Reading a nanobody's interface with Eubacterium MIF

The target is macrophage migration inhibitory factor (MIF) from Eubacterium, or possibly one domain of it: MPYIQISLSKKLTDEEKRALAAGVAALVPMLPGKPGDRAIVQIDDGCSLYRGGEPAACAFMETRLYGKTPEPYLRAYTEKLFELFEEQLGYGGNQIYFNILELDHWGSKGSLR

The starting binder is a nanobody: QVQLQESGGGLVQPGGSLRLSCAASGFTLGKHFMYWVRQAPEKGLEWVSTIAPYSDYAYYKDSVKGRFTVSRDNAKNTLYLQMNSLKPEDAAQYYCARFYAGLGSSSAFKYRGQGTQVTVSS

The two are predicted to dock like this:
């Protein structure tokens, strides 16, 4: 079950957040064994983001995964994430940052995996 | 020039089915995230479903999941929404769209057609 956190300098309406979250969730199946309908997408809009001490118009995204994913799938997912953010938010490649965390411990359904 | 044209709406009884079509021109539909959104009278636009580029993976609003299916035919550059088990609350003007919420945008669904009306009544 993926967890995806998105931090944006831009403010979005509720419908815009829903549309963005749906686009991100549609990419999750690119990762083997990760059902998109179980992904949790958190959108923090209107964030105060700074780079070099100056306000930055940018987006930061973190994808947290339980277990390991072969690198070719991570690269393909990454490419589509950049395309999504450029297409839907109008950010250039130098305004979009993310990381992917592969975790050994994951709690869900009342227990640790 | 980017154009989208929705069709296939109409009057249907509760429990009925409709298939909406969205013909795209001026861009390759399969390369983009495509959205179905709808608007009931005196309400804002409501997201219905999304389909990812180069895939059949789709994501749905919970209230339509299991009843609606989005698909596309890349050879015809056309998006579809199959709507089954229609309910009165599904009555709305339906649009296919591309989502953009970047700088200078006053509308997140700036590329959409005129819409097609779905009416559900007994």
């Amino acid at each position: 079950m993926p967890y995806i956190q998105i931090s944006l300098s831009k403010k979005l309406t509720d419908e815009e957040k829903r549309a963005l979250a749906a686009g991100v969730a549609a990419l999750v199946p690119m990762l083997p064994g990760k059902p998109g309908d179980r992904a949790i997408v958190q959108i923090d809009d209107g964030c105060s983001l700074y780079r070099g001490g100056e306000p930055a118009a940018c987006a930061f995204m973190e994808t947290r995964l339980y277990g390991k994913t072969p690198e070719p799938y991570l690269r393909a997912y990454t490419e589509k994430l950049f395309e999504l953010f450029e297409e839907q938010l109008g950010y250039g490649g130098n305004q979009i940052y993310f990381n992917i965390l592969e975790l050994d411990h994951w709690g869900s359904k009342g227990s640790l995996r | 020039q980017v154009q989208l044209q929705e069709s296939g709406g109409g009057l249907v009884q509760p429990g009925g089915s409709l298939r909406l079509s969205c013909a795209a021109s001026g861009f390759t539909l399969g390369k983009h995230f495509m959205y179905w959104v709808r608007q009931a009278p005196e309400k804002g636009l409501e997201w219905v479903s999304t389909i990812a580029p180069y895939s059949d993976y789709a994501y749905y609003k919970d209230s339509v999941k299991g009843r609606f299916t989005v698909s596309r035919d890349n050879a015809k550059n056309t998006l579809y929404l199959q709507m089954n088990s229609l309910k009165p609350e599904d009555a709305a003007q339906y649009y296919c769209a591309r989502f953009y919420a970047g700088l200078g945008s006053s509308s997140a669904f700036k590329y959409r057609g005129q819409g097609t009306q779905v009416t559900v009544s007994s």

The site consists mainly of two helical stretches of MIF, Glu15 to Met30 and Lys80 to Leu89, with loop residues such as Gly36 and Asp37 alongside. The nanobody meets it with its three binding loops, CDR1, CDR2 and CDR3, and part of its framework. Residues are numbered sequentially along each chain, without an antibody numbering scheme.

Every structure and binding effect here is computed, and none is measured. Each step makes one or more replacements in the incumbent, the best design so far, and only a step that outranks it is carried forward.

What happens with Pro53Ser/Tyr59Leu, both in CDR2?

Result: Predicted binding is improved, and this design becomes the incumbent. Leu59 keeps the tyrosine's contacts with MIF's Ala22, Ala25 and Asp37 and adds Ala26, plausibly because leucine suits a patch of methyl groups. Ser53 grazes MIF's Lys80, where proline had no steady partner. The binder's Thr50 loses target Ala22, but its Tyr54 now meets Leu27 and Met30 and hydrogen-bonds to the Ala26 backbone. This step alone cannot divide the credit.

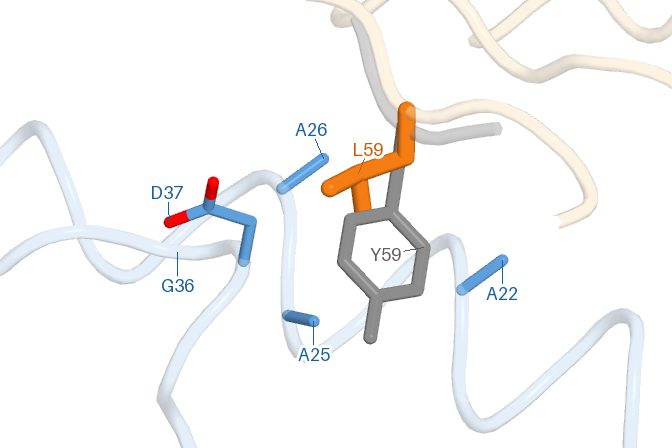
Tyr59Leu beside MIF's Ala22, Ala25, Ala26 and Asp37, with the old side chain gray, the new one orange and target residues blue. Throughout, dashed lines are the polar contacts of just the one model drawn; the text counts only contacts that most of the models share.

What does Tyr57Met/Leu103Trp do across CDR2 and CDR3?

Result: The variant is expected to be a much weaker binder. Tyr57 lies against MIF's Ala26, Pro29 and Gly36 and hydrogen-bonds to the backbone of Gly36 and Asp37, while Leu103 only brushes Lys10. The variant cannot be placed reliably, so its contacts are unknown and neither replacement can be singled out.

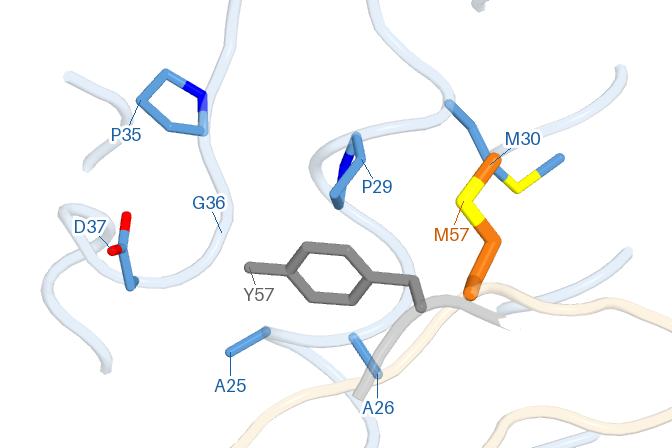
Tyr57Met near MIF's Ala26, Pro29, Gly36 and Asp37.

How does Ala52Val in CDR2 fare?

Result: The predicted effect is strongly negative. Ala52 just reaches MIF's Ala26, and no dependable arrangement emerges with valine. There may be too little room for a branched side chain, though the contacts do not establish that.

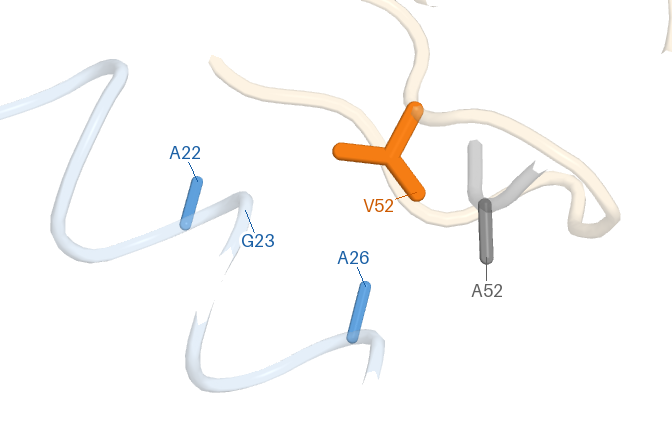
Ala52Val beside MIF's Ala22, Gly23 and Ala26.

What about Tyr57Leu?

Result: Predicted binding is greatly reduced, and the binder's placement becomes uncertain. Leucine is hydrophobic but has neither a flat ring to lay against MIF's Pro29 nor a hydroxyl for the Gly36 and Asp37 backbone, which may explain the loss.

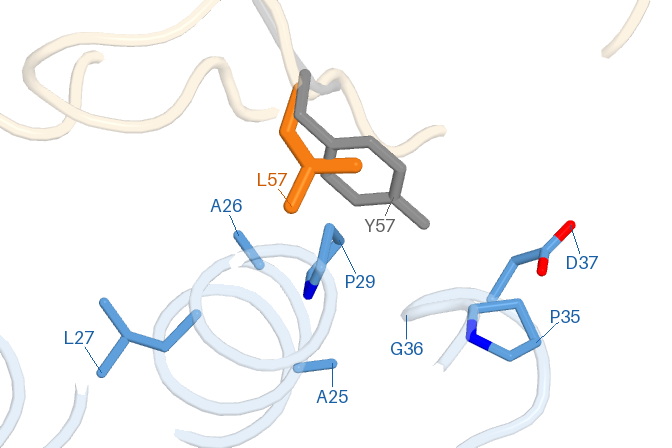
Tyr57Leu, overlaid on the earlier design's pose, near MIF's Ala26, Pro29, Gly36 and Asp37.

In CDR3, what follows from Phe99Ser?

Result: The modelled interaction gets much weaker. Phe99 nestles among MIF's Glu16, Ala19, Leu20 and Gln88, spanning both helical stretches, whereas serine merely grazes Glu87 and probably leaves that space unfilled. The binder's Tyr54 also loses target Leu27, and its Tyr100 loses Gly90.

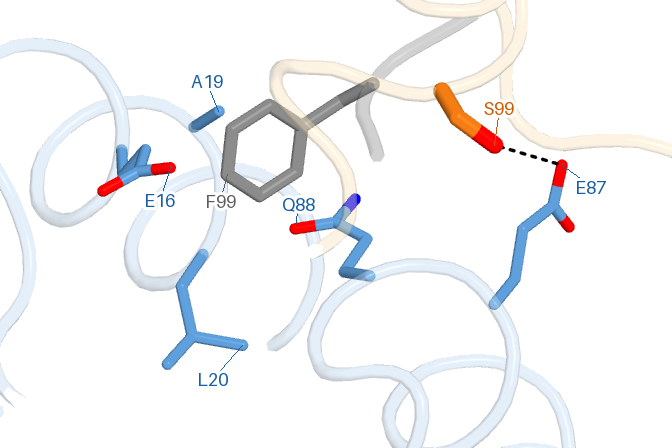
Phe99Ser among MIF's Glu16, Ala19, Leu20, Glu87 and Gln88.

How does Tyr57Thr compare with the incumbent?

Result: It is computed to be unfavorable. Threonine still meets MIF's Ala26 and Pro29, but loses the Gly36 contact and the hydrogen bonds to the Gly36 and Asp37 backbone. Its hydroxyl apparently sits on too short a side chain to reach that loop.

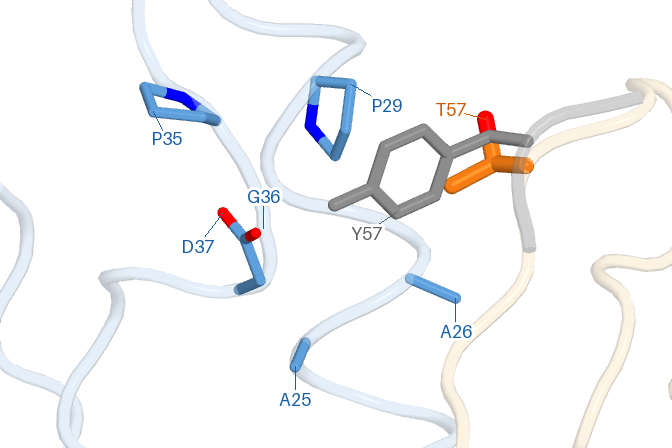
Tyr57Thr with MIF's Ala26, Pro29, Gly36 and Asp37.

What would you expect from Phe99Gln?

Result: Predicted binding is sharply reduced. No trustworthy placement is found, so new contacts cannot be described. Glutamine is longer than serine, but a flexible, polar side chain is presumably a poor substitute for a ring against MIF's Ala19 and Leu20.

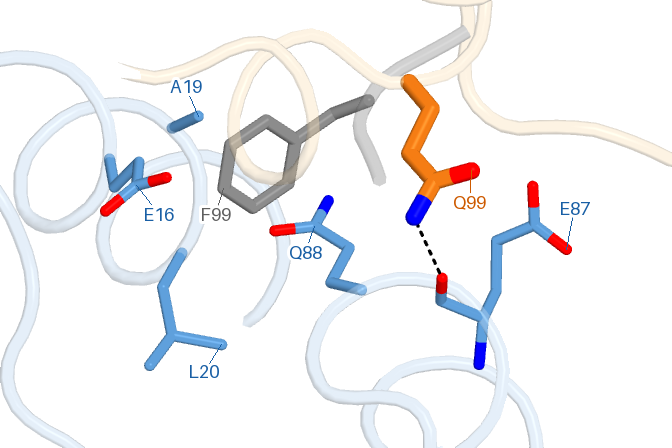
Phe99Gln near MIF's Glu16, Ala19, Leu20 and Gln88.

And Leu59Tyr/Phe99Tyr together?

Result: The pair is computed to be strongly unfavorable. Tyr99 keeps MIF's Glu16, Ala19 and Gln88 and bonds to the Gln88 backbone, but loses Leu20. Tyr59 keeps Ala25 and Ala26 but loses Ala22 and Asp37, and the binder's Tyr57 lets go of the Gly36 and Asp37 loop. Binder Thr50 and Ala108 gain contacts with target Ala22 and Glu15, respectively, without making up the difference. Either replacement, or both, could be responsible.

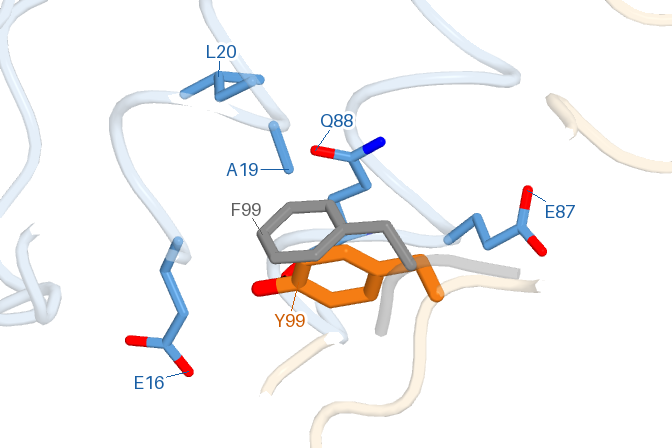
Phe99Tyr among MIF's Glu16, Ala19, Leu20 and Gln88.

In CDR1, what does His32Thr do?

Result: The modelled interaction gets stronger, and Thr32 joins the incumbent. Histidine rests against MIF's Glu87 and hydrogen-bonds to it, while threonine hardly reaches it. However, the backbones of binder Phe33 and Trp47 now bond to target Glu87 and Glu15, respectively, and Thr50 regains Ala22, though Ala101 loses Glu16. The smaller residue may let the surrounding interface settle, offsetting the loss of a direct bond.

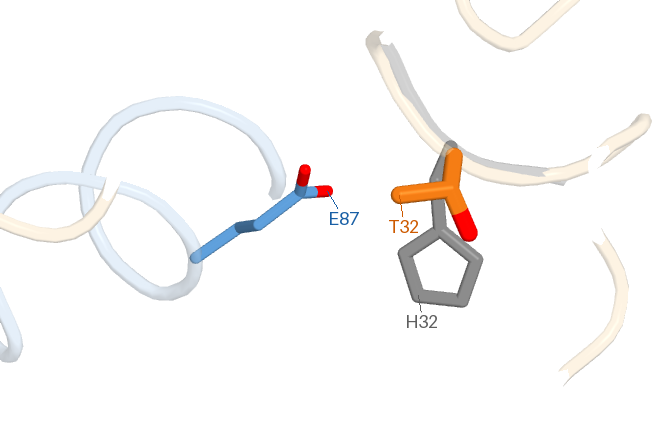
His32Thr beside MIF's Glu87.

What comes of Tyr100Arg in CDR3?

Result: The predicted effect is positive, and the replacement is kept. Arg100 retains the tyrosine's contact with MIF's Gln88 but not with Gly90. A salt bridge to target Glu87 appears, yet it belongs to the binder's Arg98. The backbone of binder Gly102 also bonds to Glu16, while Phe33 loses its bond to Glu87. The benefit therefore seems indirect, perhaps through an adjustment of the loop.

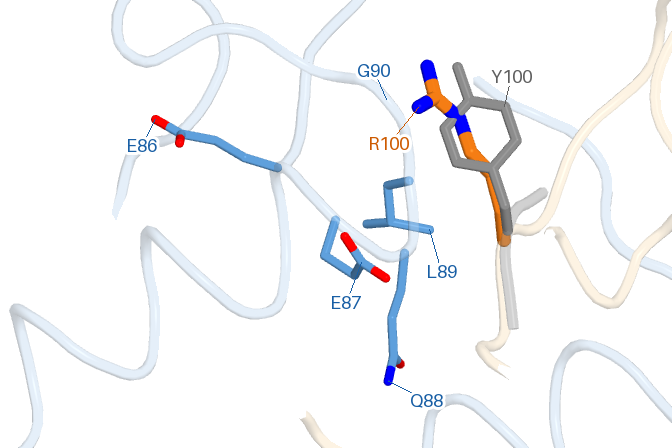
Tyr100Arg near MIF's Glu87, Gln88 and Gly90.

What about Arg98His in the same loop?

Result: This design is expected to be a far weaker binder. The salt bridge to MIF's Glu87 gives way to a hydrogen bond, and binder Tyr35 loses its packing against target Gln88. Histidine is shorter and mostly neutral, suggesting that charge and reach matter here.

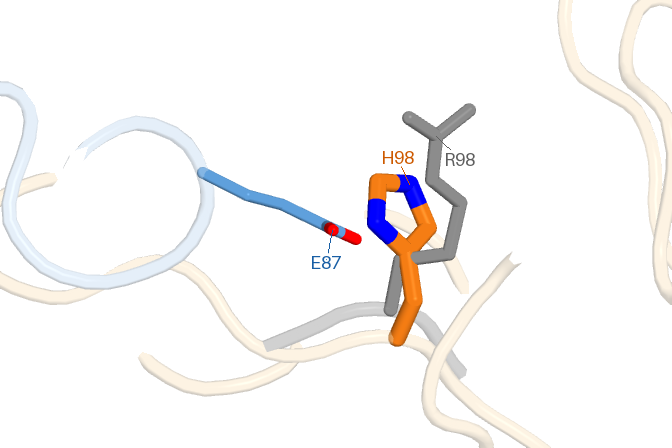
Arg98His beside MIF's Glu87.

How does Tyr54Thr/Phe99Ile turn out?

Result: Predicted binding is greatly reduced. Thr54 gives up the tyrosine's hold on MIF's Ala26, Leu27 and Met30 and only skims Lys80. Ile99 keeps Ala19 and Gln88 but loses Glu16 and Leu20. The binder shifts, its Ala101 gaining target Glu87 and Leu89 while its Tyr57 loses Ala26 and the bond to Gly36. With two rings removed at once, their shares cannot be separated.

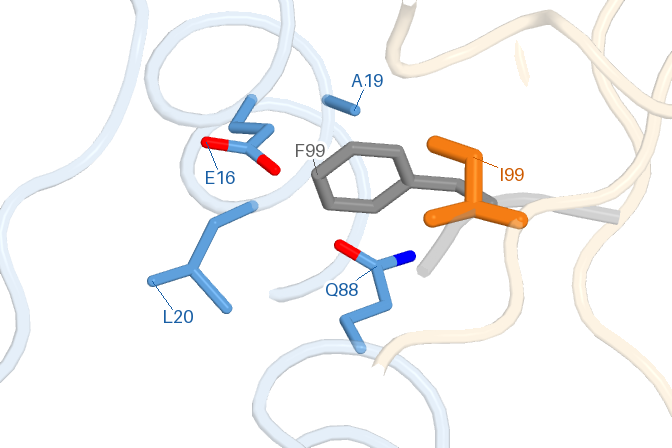
Phe99Ile among MIF's Glu16, Ala19, Leu20 and Gln88.

What does Leu59Tyr do by itself?

Result: The modelled interaction gets weaker, which supports leucine's own contribution. Tyrosine keeps all of leucine's target partners and adds Gly36, and other contacts appear elsewhere. But binder Tyr54 loses Met30 and its bond to Ala26, and Tyr57 also loses Ala26. The larger ring may unsettle its CDR2 neighbors.

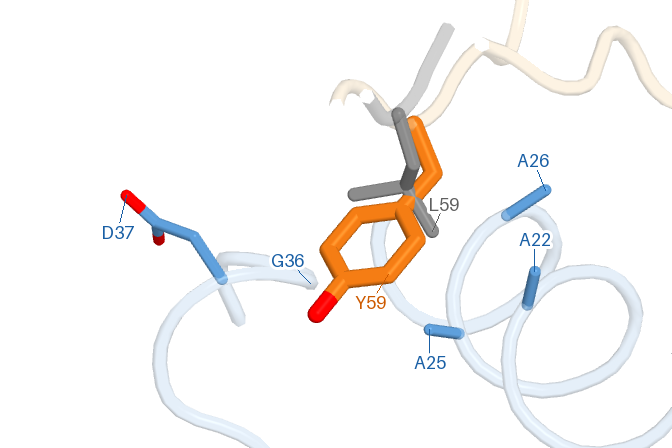
Leu59Tyr with MIF's Ala22, Ala25, Ala26, Gly36 and Asp37.

Where does Tyr54Arg/Ala108Gly, in CDR2 and CDR3, lead?

Result: The predicted effect is negative. Arg54 trades MIF's Ala26, Leu27 and Met30 for a salt bridge with Glu83, to which binder Ser53 also bonds. Gly108 keeps little of alanine's contact with target Glu16, and Tyr57 loses its bond to Gly36. The new charge pair apparently cannot repay these losses, although neither replacement is tested alone.

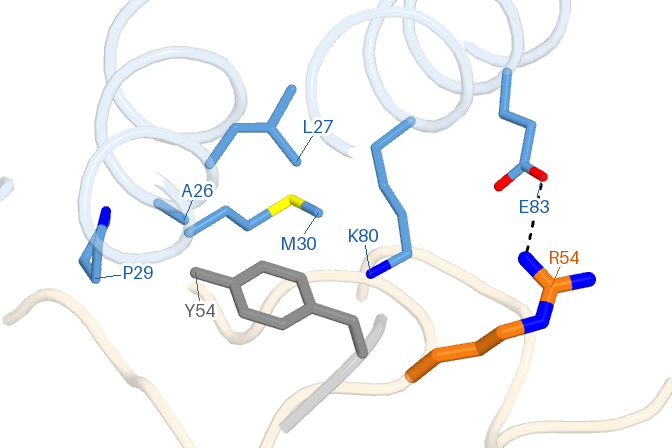
Tyr54Arg near MIF's Ala26, Leu27, Met30 and Glu83.

What happens with Arg100His?

Result: Predicted binding is reduced. Histidine bonds to the backbone of MIF's Glu87 instead of resting against Gln88, and the bond from binder Gly102 to target Glu16 disappears. This fits the idea that arginine helps arrange the loop.

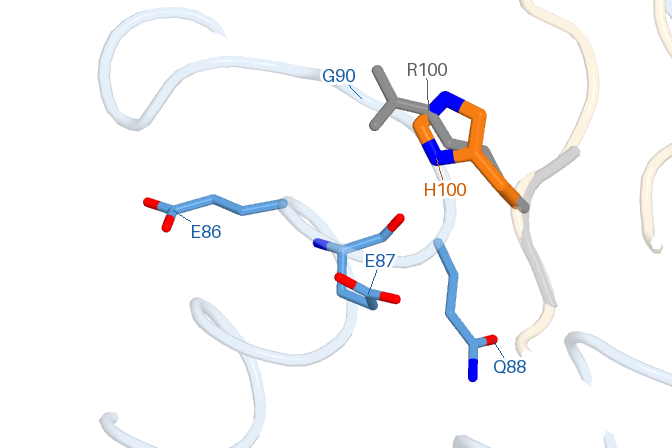
Arg100His near MIF's Glu86, Glu87, Gln88 and Gly90.

How does Thr50Ala in CDR2 compare?

Result: It is computed to be unfavorable. Threonine sits against MIF's Ala22, which alanine scarcely reaches. Such a small target side chain probably needs the binder to fill the gap.

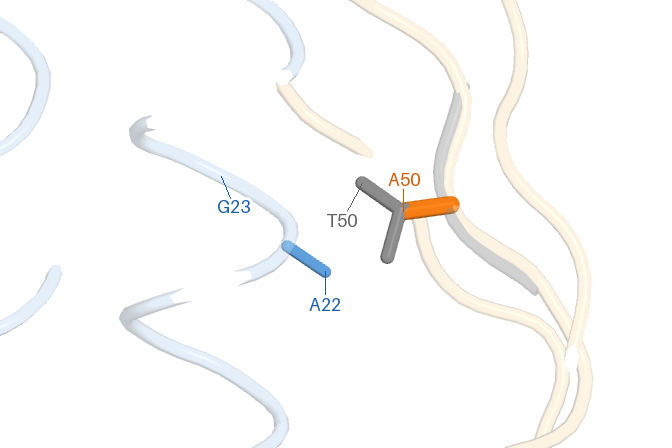
Thr50Ala beside MIF's Ala22 and Gly23.

What would you expect from Phe33His/Tyr57Leu, in CDR1 and CDR2?

Result: The variant is expected to be a weaker binder. His33 keeps MIF's Gly23, Leu27 and Leu84 and bonds to the Gly23 backbone, but loses Ala26. Leu57 lacks the tyrosine's hydrogen bonds and only brushes Ala26, Pro29 and Met30. Since Tyr57Leu alone is unfavorable in an earlier incumbent, the effect of His33 remains unresolved.

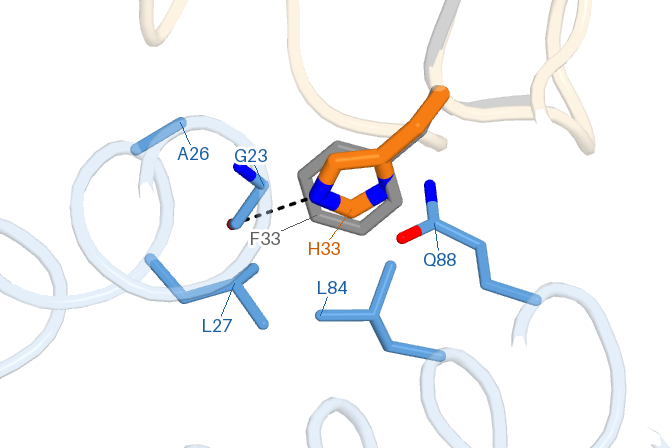
Phe33His among MIF's Gly23, Ala26, Leu27 and Leu84.

The best design overall carries His32Thr/Pro53Ser/Tyr59Leu/Tyr100Arg and is predicted to bind far better than the start: QVQLQESGGGLVQPGGSLRLSCAASGFTLGKTFMYWVRQAPEKGLEWVSTIASYSDYALYKDSVKGRFTVSRDNAKNTLYLQMNSLKPEDAAQYYCARFRAGLGSSSAFKYRGQGTQVTVSS

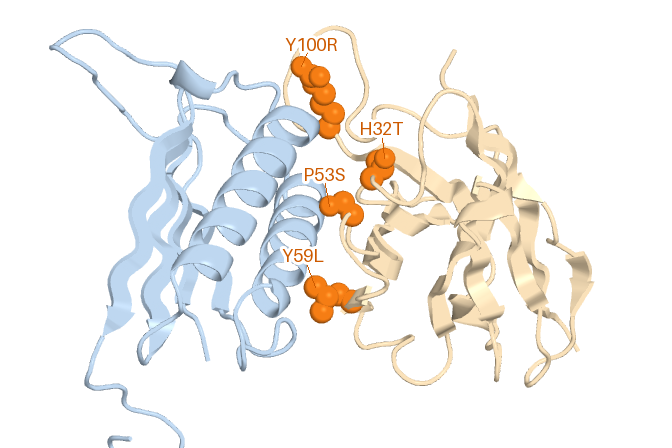
The final complex, with MIF pale blue, the binder pale orange and side chains that differ from the start as orange spheres.

What, then, does this target want from a binder? The predictions favor Phe99 against MIF's Ala19 and Leu20, and Tyr57 lying on Pro29 while reaching the Gly36 and Asp37 backbone. Along the alanine-rich helix they favor closely matched sizes, with leucine at binder position 59, threonine at 50 and alanine at 52. Near MIF's Glu87 and Gln88 they favor Arg98 for its salt bridge, along with Arg100 and Thr32, which seem to act through their neighbors. The binder's aromatic Phe33, Tyr35, Trp47 and Tyr54 also carry the modelled interface, though none is tested alone.

The predictions argue against giving up the rings at 57 and 99, enlarging 52 or 59, trimming 50, or exchanging either arginine for histidine. They also suggest that a new hydrogen bond or salt bridge is a poor bargain when it costs established packing.